# Mutating an antibody Fv against prefoldin subunit beta

The starting design is an antibody Fv that sits against a helical surface of prefoldin subunit beta from Methanobrevibacter smithii. All structures and changes in binding described here are computed predictions, not measurements.

Target sequence: MEIPENIQHQLNQFQQLQQQAQAVTMQIQNVEVQIQESETALEELNKTDENAEVFKQAGNLLIKVDYAQAVEDMNEKLETLKLRKQTMARQEERVMKKLEEMQTNIQAAMQGLQGE

Starting design: VH: EVQLVQSGAEVKKPGASVKVSCKASGYTFSDYYTHWVRQAPGQGLEWIGGIHPPDGKTIYRRKFQGRVTMTADTSTSTVYMELSSLRSEDTAVYYCAREDDDTLYYWGQGTLVTVSS VL: DVQVTQSPSSLSASVGDRVTITCRSSQSDDSDDGVSVVSWYLHKPGKAPQLLIYEVFFRASGVPDRFSGSGSGTDFTLTISSLQPEDFATYYCMQYLSSKYTFGQGTKVEIK

Folding the sequences together gives this model.
């Protein structure tokens, strides 16, 4: 009749892990957007004469920056974002595999109860 | 086998500096951040900062910014942490640890640093 | 700055008891820092900290099945299903957020 306490515990952990999976997936999407924006900015910098005046936006201000420093900072940002994406992709994979395992185990346990 | 072996205990006077080493083995040193964590007597664990050995980039807890310097020597697979302007409250066991996927998996044995007048 | 608070600060329990330790982050409602990554460590005097749980849910290699992690959002839990004599230690949660690590203040577990 009632779900055993050990199965209820597994259902609760499954739900928490689903929330983690959703959070990781959303953050991966957010990082991908940032990568695309940074790649676009770097493409525009590379098209620009290295003697041209380059500005970065800091809130509602435009601040003049050195061209070479701007290119270096953008490349460093891209490297950081891509590494973060790799870490998050591994995290997502582990969570998704665990969710599959837990779903299978919970379904088997629930079927055993209902076969009564 | 992954190992992190730290230098021996140090005794220092207030105002001095200390440099602790952490020699890595059993893994590709350049693939992982190395972090430093300390525990003062009667206190909990406190993260100090970390270093990415290939490019030497560092991240420090704001509390230590300006007093701590972390460096890496990839030819010897060794990380160093130097803490300057020592005070008695810097007395602690200092640990190095290897990061993997935002977690500290492997730890050195610890280095006791004592600061006394 | 992120603050990480553990509860309780200390506890006494008997061998065989179920022990639960809670870790709570002071993360703001408007955080842009993404997913919190929480790990749990065991620390005994004179020894290095030992990783128990990583990424909220996963046991590190060699960690007994009696240890489990759970949680989401700002609230995370370490559970020891049946306390053993060797589990006398201080336990720490550690949160990775915004490229930095923050330890909780620790929970001392004493075995009667």
């Amino acid at each position: 009749m009632e779900i055993p306490e050990n199965i209820q515990h597994q259902l609760n952990q499954f739900q928490q892990l689903q929330q983690q999976a959703q959070a990781v997936t959303m953050q991966i999407q957010n990082v991908e957007v940032q990568i695309q924006e940074s790649e676009t900015a770097l493409e525009e910098l590379n098209k620009t004469d290295e003697n041209a005046e380059v500005f970065k936006q800091a809130g509602n201000l435009l601040i003049k920056v050195d061209y070479a420093q701007a290119v270096e900072d953008m490349n460093e940002k891209l490297e950081t974002l891509k590494l973060r994406k790799q870490t998050m992709a591994r995290q997502e994979e582990r969570v998704m595999k665990k969710l599959e395992e837990m779903q299978t185990n919970i379904q088997a346990a629930m079927q055993g109860l209902q076969g009564e | 086998e992954v190992q992190l072996v730290q230098s021996g205990a140090e005794v220092k006077k207030p105002g001095a500096s200390v440099k602790v080493s952490c020699k890595a083995s059993g893994y590709t040193f350049s693939d992982y951040y190395t972090h430093w964590v300390r525990q003062a007597p009667g206190q909990g664990l406190e993260w100090i900062g970390g270093i990415h050995p290939p490019d030497g980039k560092t991240i420090y807890r704001r509390k230590f910014q300006g007093r701590v310097t972390m460096t890496a020597d990839t030819s010897t697979s060794t990380v160093y942490m130097e803490l300057s302007s020592l005070r008695s409250e810097d007395t602690a066991v200092y640990y190095c640890a290897r990061e993997d996927d935002d977690t500290l998996y492997y730890w050195g044995q610890g280095t006791l640093v004592t600061v006394s007048s | 700055d992120v603050q990480v608070t553990q509860s309780p600060s200390s506890l006494s329990a008997s061998v065989g008891d179920r022990v639960t330790i809670t870790c709570r982050s002071s993360q703001s409602d408007d955080s842009d820092d993404g997913v919190s990554v929480v790990s749990w460590y065991l620390h005994k005097p004179g020894k290095a900290p030992q990783l128990l749980i990583y990424e909220v849910f996963f046991r590190a290699s060699g960690v007994p099945d009696r240890f489990s992690g759970s949680g989401s959002g700002t609230d995370f839990t370490l559970t020891i299903s049946s306390l053993q004599p060797e589990d006398f230690a201080t336990y720490y949660c550690m949160q990775y957020l915004s490229s930095k690590y923050t330890f909780g203040q620790g929970t001392k577990v004493e075995i009667k």

The prefixes H: and L: mark the binder's heavy and light chains, and target residues have no prefix. Numbering runs sequentially along each chain.

In CDR-H3, H:Asp101 rests on Thr87 and forms salt bridges with Arg90 and Arg94. In CDR-L2, L:Glu55 also pairs with Arg94 and lies against Gln91, L:Phe57 covers Gln16, Leu17 and Gln20, and L:Phe58 leans on Arg94 and Lys98. L:Val35 of CDR-L1 meets Ala23 and Val24, while the framework residue L:Gly71 makes a backbone hydrogen bond with Gln16.

## Design 1

With L:S36N, L:F57I and L:Y96F, the predicted association with the target seems to deteriorate. Beforehand, L:Ser36 only grazes Gln20, as L:Tyr96 in CDR-L3 does Arg84, whereas L:Phe57 is well packed. Losing that ring is a plausible cause, but the mutant cannot be placed reliably on the target. The starting design is kept.

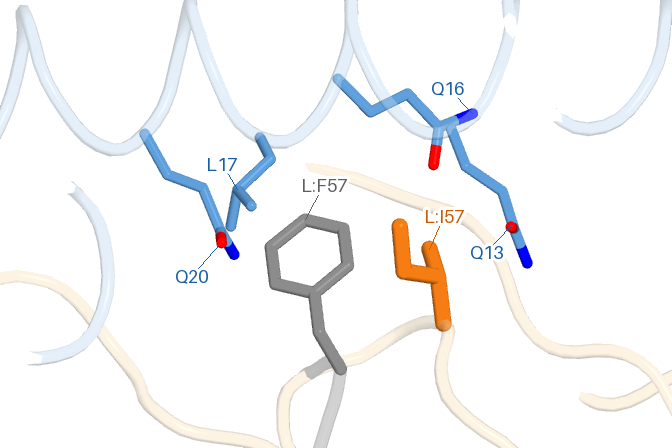
L:F57I beside Gln13, Gln16, Leu17 and Gln20, with the old side chain gray, the new one orange and target residues blue. Only one of the repeated predictions is pictured each time, with dashes for its possible hydrogen bonds; the discussion ignores those that don't recur across predictions.

## Design 2

With L:D33L, the binder may well bind less avidly, according to the prediction. L:Asp33 in CDR-L1 has no lasting contact to lose, and the mutant's position is uncertain, so contacts do not explain the decline. The mutation is dropped.

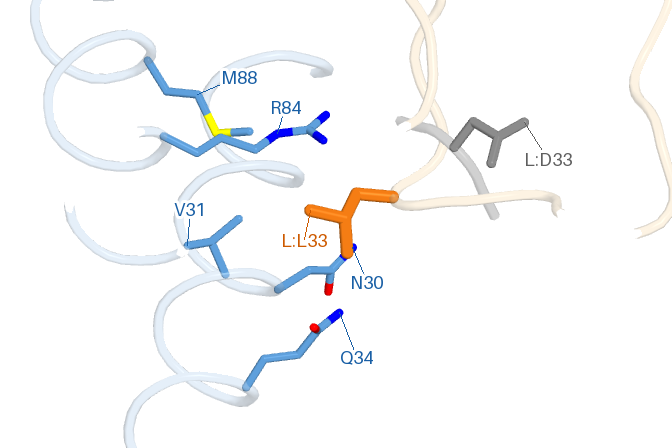
L:D33L with Asn30, Val31, Gln34, Arg84 and Met88.

## Design 3

For H:D101W, the direction of predicted binding is downward. The aspartate's carboxylate complements Arg90 and Arg94, while tryptophan is bulky and uncharged. Loss of the salt bridges probably explains why no dependable binding mode emerges, and the aspartate stays.

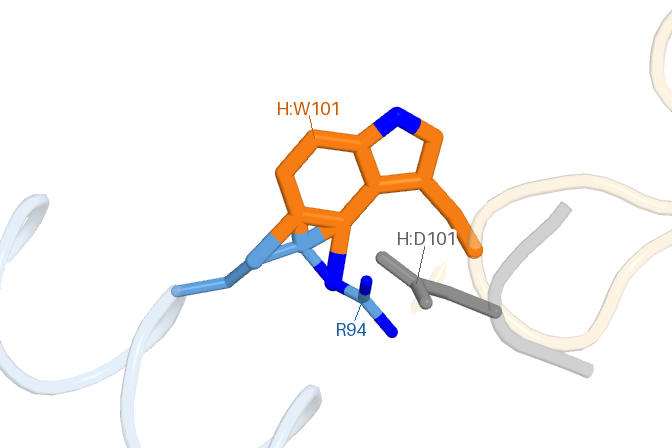
H:D101W with Arg94, the old binder laid onto the new pose.

## Design 4

The combination of H:D102L, L:G34T and L:F57V is probably detrimental to modelled binding. H:Asp102 originally brushes Thr87 and Gln91, and L:Gly34 brushes Gln27. The mutant's placement is unresolved, but valine seems too short to replace a phenyl ring across Gln16, Leu17 and Gln20. None of the mutations is kept.

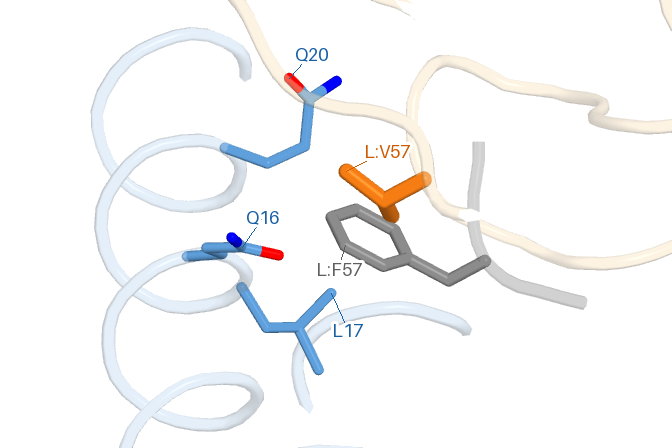
L:F57V with Gln16, Leu17 and Gln20.

## Design 5

With L:F57I alone, the computed association seems to weaken. Isoleucine remains hydrophobic, yet the packing on Gln16, Leu17 and Gln20 gives way to an ill-defined complex. This suggests that shape matters: a flat ring can lie across leucine and glutamine side chains in a way that a beta-branched residue cannot. L:Phe57 stays.

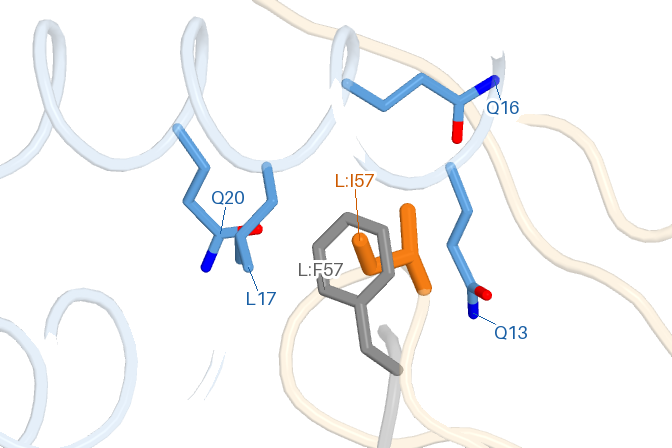
L:F57I with Gln13, Gln16, Leu17 and Gln20.

## Design 6

With L:E55T, L:F57K and L:F58Y, the binder is expected to hold the target less avidly. Threonine cannot keep the salt bridge to Arg94, lysine replaces the ring on Leu17 with a flexible charged chain, and tyrosine adds a hydroxyl to the ring that meets Arg94 and Lys98. Any of these could contribute, and no trustworthy structure separates them. The starting design remains the best so far.

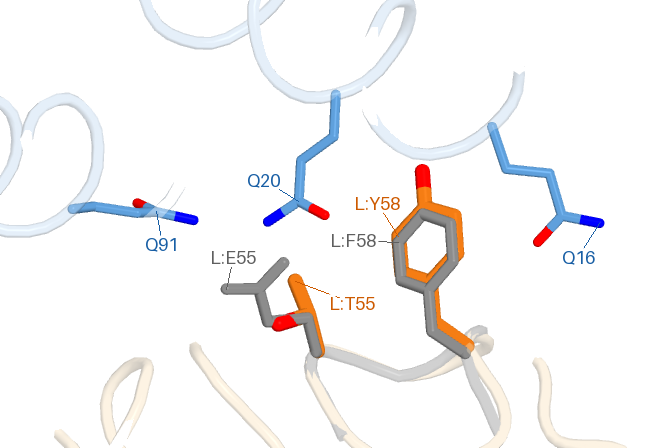
L:F58Y and L:E55T with Gln16, Gln20 and Gln91, the old binder laid onto the new pose.

## Design 7

L:G34Y moves predicted binding downward. The glycine makes only glancing contact with Gln27, and the tyrosine's contacts cannot be assigned. A large side chain may alter the shape of CDR-L1 in this sequence, though that is conjecture. The mutation is set aside.

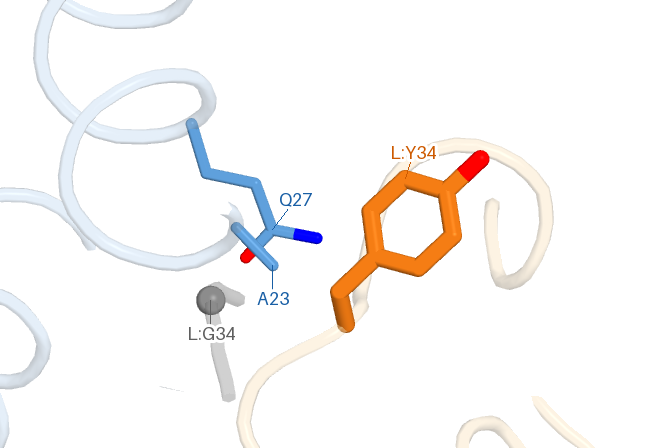
L:G34Y with Ala23 and Gln27, the old binder laid onto the new pose.

## Design 8

For computed binding, L:V37Y, L:E55Y and L:F57W together are detrimental. L:Val37 scarcely reaches Gln91, but L:Glu55 supplies a salt bridge to Arg94 and L:Phe57 already fits against Leu17. Enlarging all three may crowd the interface as well as removing a useful charge. No clear docking results, and the starting design stands.

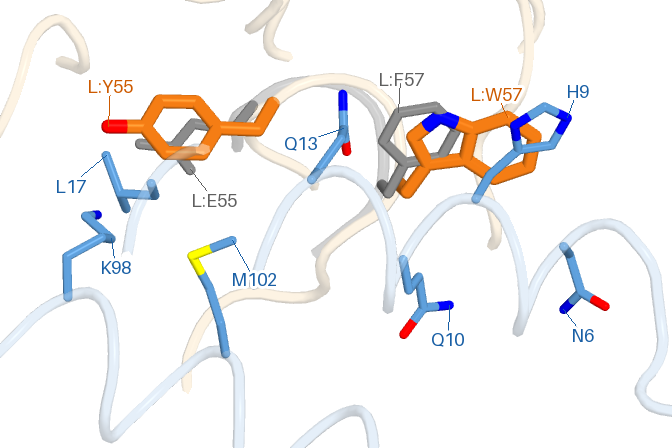
L:F57W and L:E55Y with His9, Gln13, Leu17, Lys98 and Met102, the old binder laid onto the new pose.

## Design 9

With L:D32S, L:D33L and L:V37F, the predicted association seems to improve. Where valine only skims Gln91, L:Phe37 packs against both Gln91 and Val24. Neither aspartate has a steady target contact, nor does the new L:Ser32, while L:Leu33 lightly touches Gln27. Elsewhere, H:Asp101 gains a backbone hydrogen bond with Gln91 and L:Tyr96 settles on Arg84, although H:Asp55 comes close to the like-charged Glu79.

The ring's longer reach and the loop's reduced negative charge may both help. Because L:D33L fares worse alone, the gain appears to need at least one of its companions. This becomes the best design so far.

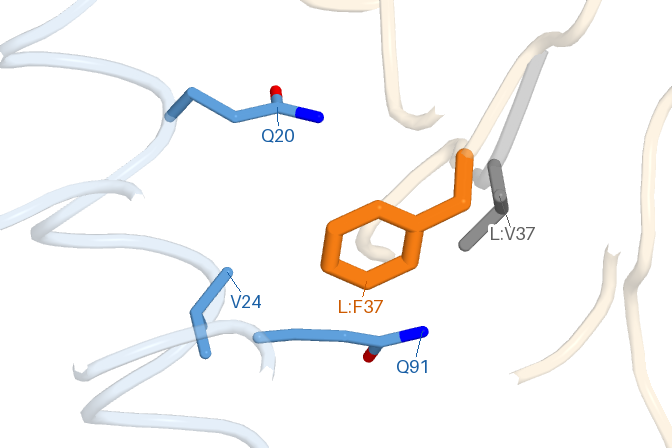
L:V37F with Gln20, Val24 and Gln91.

## Design 10

With L:V35P added to design 9, the modelled binder may well bind far less avidly. The valine packs on Ala23 and Val24, whereas the proline mutant finds no convincing position. Proline restricts the backbone, perhaps in a way this version of the loop cannot accommodate. Design 9 is retained.

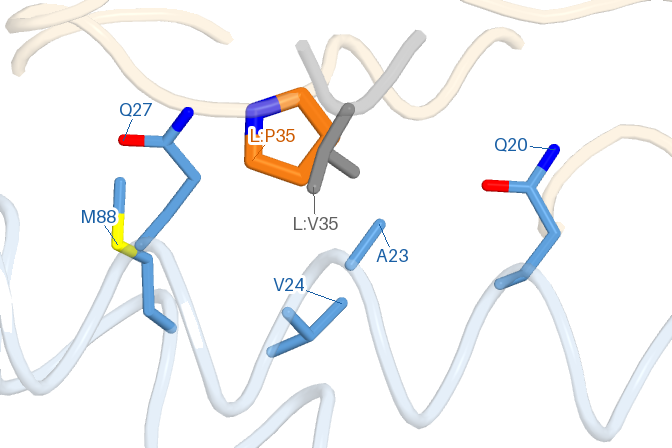
L:V35P with Gln20, Ala23, Val24, Gln27 and Met88.

## Design 11

For L:F57I in design 9, the direction of predicted binding is steeply downward. Once again the ring on Gln16, Leu17 and Gln20 is removed and the complex becomes uncertain. The altered CDR-L1 apparently cannot compensate, so the phenylalanine is kept.

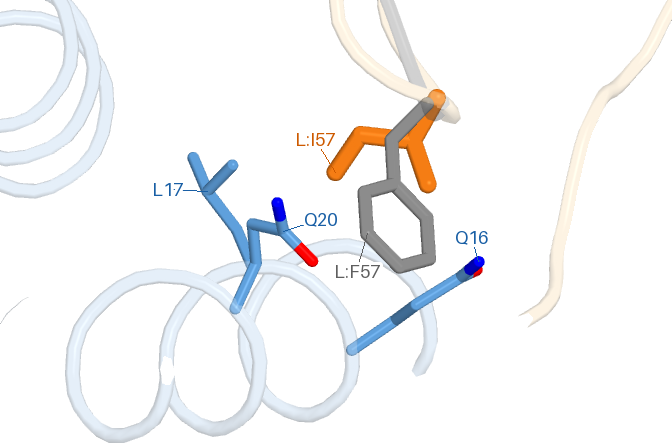
L:F57I with Gln16, Leu17 and Gln20, the old binder laid onto the new pose.

## Design 12

For modelled binding, L:G34Y in design 9 is strongly detrimental. Here the glycine just grazes Ala23, and the mutant has no reliable placement. So slight a contact does not explain so large a loss, which may instead reflect loop conformation. Design 9 remains the best so far.

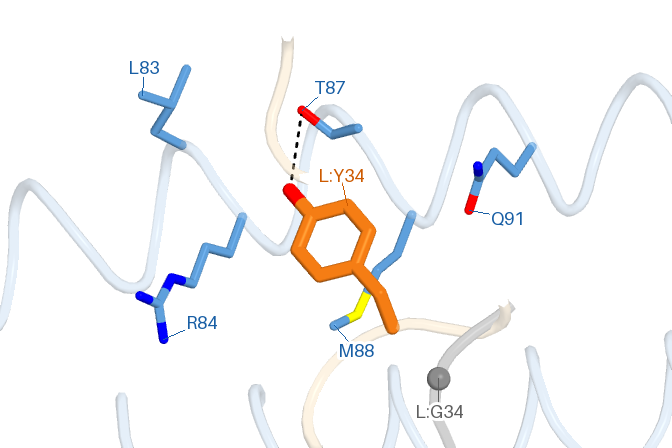
L:G34Y with Leu83, Arg84, Thr87, Met88 and Gln91, the old binder laid onto the new pose.

## Design 13

With L:G34Y, L:V56N and L:S98K, the computed association seems to strengthen. In CDR-L2, L:Val56 hardly meets Gln20, but L:Asn56 packs against it and forms a hydrogen bond, as neighbouring amides readily do. L:Tyr34 exchanges the glycine's faint contact with Ala23 for one with Gln27. At L:98 in CDR-L3, neither serine nor lysine engages the target steadily. H:Lys57 also gains a salt bridge to Glu76, and L:Glu55 a backbone hydrogen bond with Gln20.

Since L:G34Y alone does poorly, one or both partners presumably offset or change its effect. L:Asn56 has the clearest new contact, but its contribution is not isolated. All three mutations are carried forward.

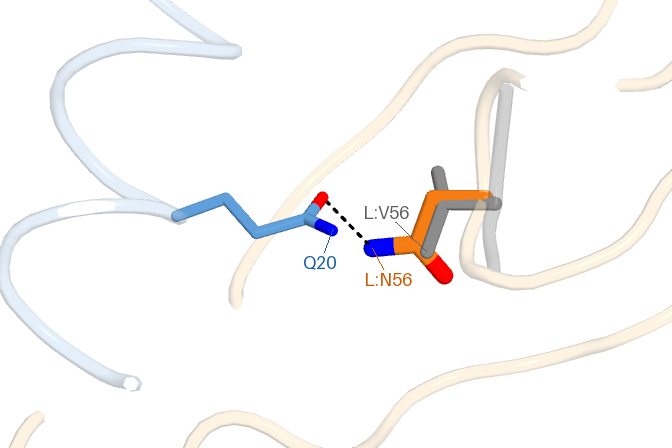
L:V56N with Gln20.

## Design 14

With L:F37H, the binder is predicted to bind much as before. Phenylalanine packs on Gln20, Val24 and Gln91, while the smaller, more polar histidine merely brushes the glutamines. The H:Lys57 salt bridge to Glu76 and the L:Val35 packing on Ala23 also disappear. In return, L:Ser32 and L:Val35 form backbone hydrogen bonds with Asn30 and Gln27 respectively, and L:Leu33 rests on Gln34. Gains and losses appear to cancel, and design 13 is kept.

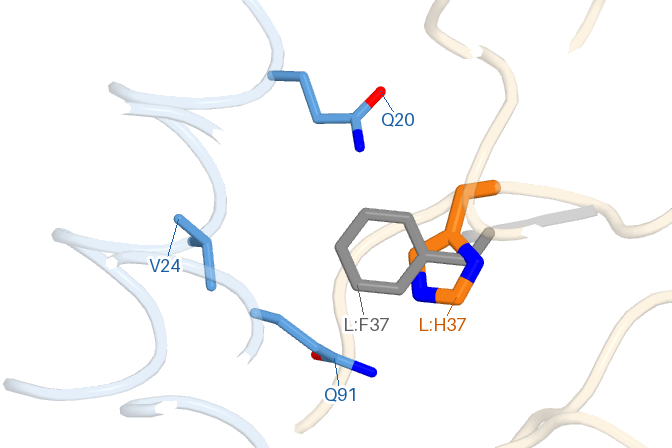
L:F37H with Gln20, Val24 and Gln91.

## Design 15

L:V35P in design 13 moves predicted binding slightly upward. The valine packs on Ala23, whereas proline lies against Val24, Gln27 and Met88, a largely nonpolar patch suited to its ring. L:Ser36 gains a backbone hydrogen bond with Gln20, and L:Phe37 reaches Val95. However, L:Glu55 and L:Asn56 lose their hydrogen bonds with Gln20, and H:Lys57 no longer packs on Glu76, which may limit the gain.

The contrast with design 10 suggests that the intervening mutations, possibly the adjacent L:G34Y, let the loop accept proline. This is now the best design so far.

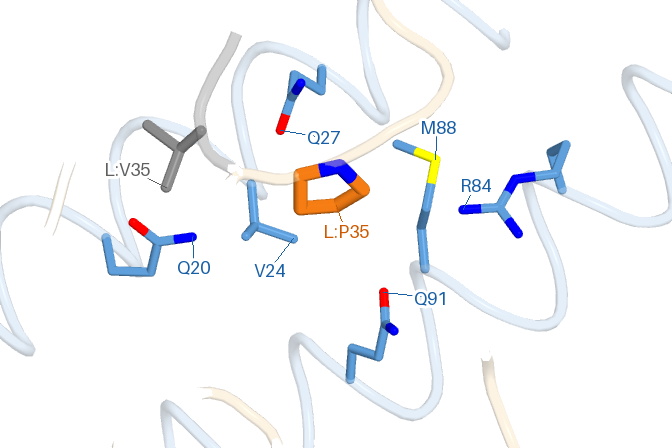
L:V35P with Gln20, Val24, Gln27, Arg84, Met88 and Gln91, the old binder laid onto the new pose.

## Design 16

With L:S32V, L:F57I and L:F58N, the predicted association seems to deteriorate sharply. Before mutation, L:Ser32 hydrogen bonds to Gln34, L:Phe57 covers Gln16 and Leu17, and L:Phe58 spans Arg94, Val95 and Lys98. Removing a hydroxyl and both rings probably strips away too much of the interface, and the binder cannot be positioned with confidence. The mutations are discarded.

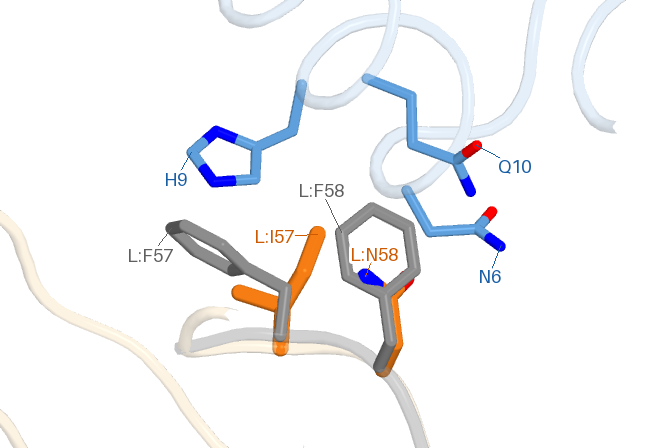
L:F57I and L:F58N with Asn6, His9 and Gln10, the old binder laid onto the new pose.

## What the target wants from a binder

Design 15 is the best overall, carrying L:D32S, L:D33L, L:G34Y, L:V35P, L:V37F, L:V56N and L:S98K. It is predicted to bind far better than the starting design, and its interface is modelled with moderate confidence.

Final design: VH: EVQLVQSGAEVKKPGASVKVSCKASGYTFSDYYTHWVRQAPGQGLEWIGGIHPPDGKTIYRRKFQGRVTMTADTSTSTVYMELSSLRSEDTAVYYCAREDDDTLYYWGQGTLVTVSS VL: DVQVTQSPSSLSASVGDRVTITCRSSQSDDSSLYPSFVSWYLHKPGKAPQLLIYENFFRASGVPDRFSGSGSGTDFTLTISSLQPEDFATYYCMQYLKSKYTFGQGTKVEIK

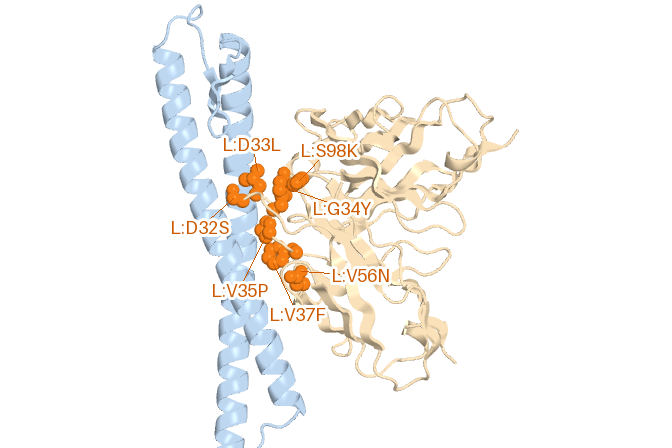
The whole final complex, with the target pale blue, the binder pale orange and side chains that differ from the start as orange spheres.

The predictions favor acidic side chains facing the target's arginines: H:Asp101 for Arg90 and Arg94, L:Glu55 for Arg94, and H:Asp102 for Arg84. They also favor phenyl rings in CDR-L2, with L:Phe57 on Gln16 and Leu17 and L:Phe58 on Arg94, Val95 and Lys98. Single mutations support H:Asp101 and L:Phe57 directly, while the others rest on contacts and combined mutations.

In CDR-L1, the favored surface is uncharged and mostly hydrophobic. L:Leu33 ends up against Val31, Leu81 and Arg84, L:Tyr34 against Arg84, and L:Pro35 against Val24, Gln27 and Met88, with L:Ser32 hydrogen bonding to Gln34. At L:37, phenylalanine and histidine serve about equally.

The predictions argue against a beta-branched residue at L:57, tryptophan in place of H:Asp101, and replacing several of the CDR-L2 contact residues at once. They also caution against transferring L:D33L, L:G34Y or L:V35P in isolation, since each appears in an improved design only alongside other light-chain mutations.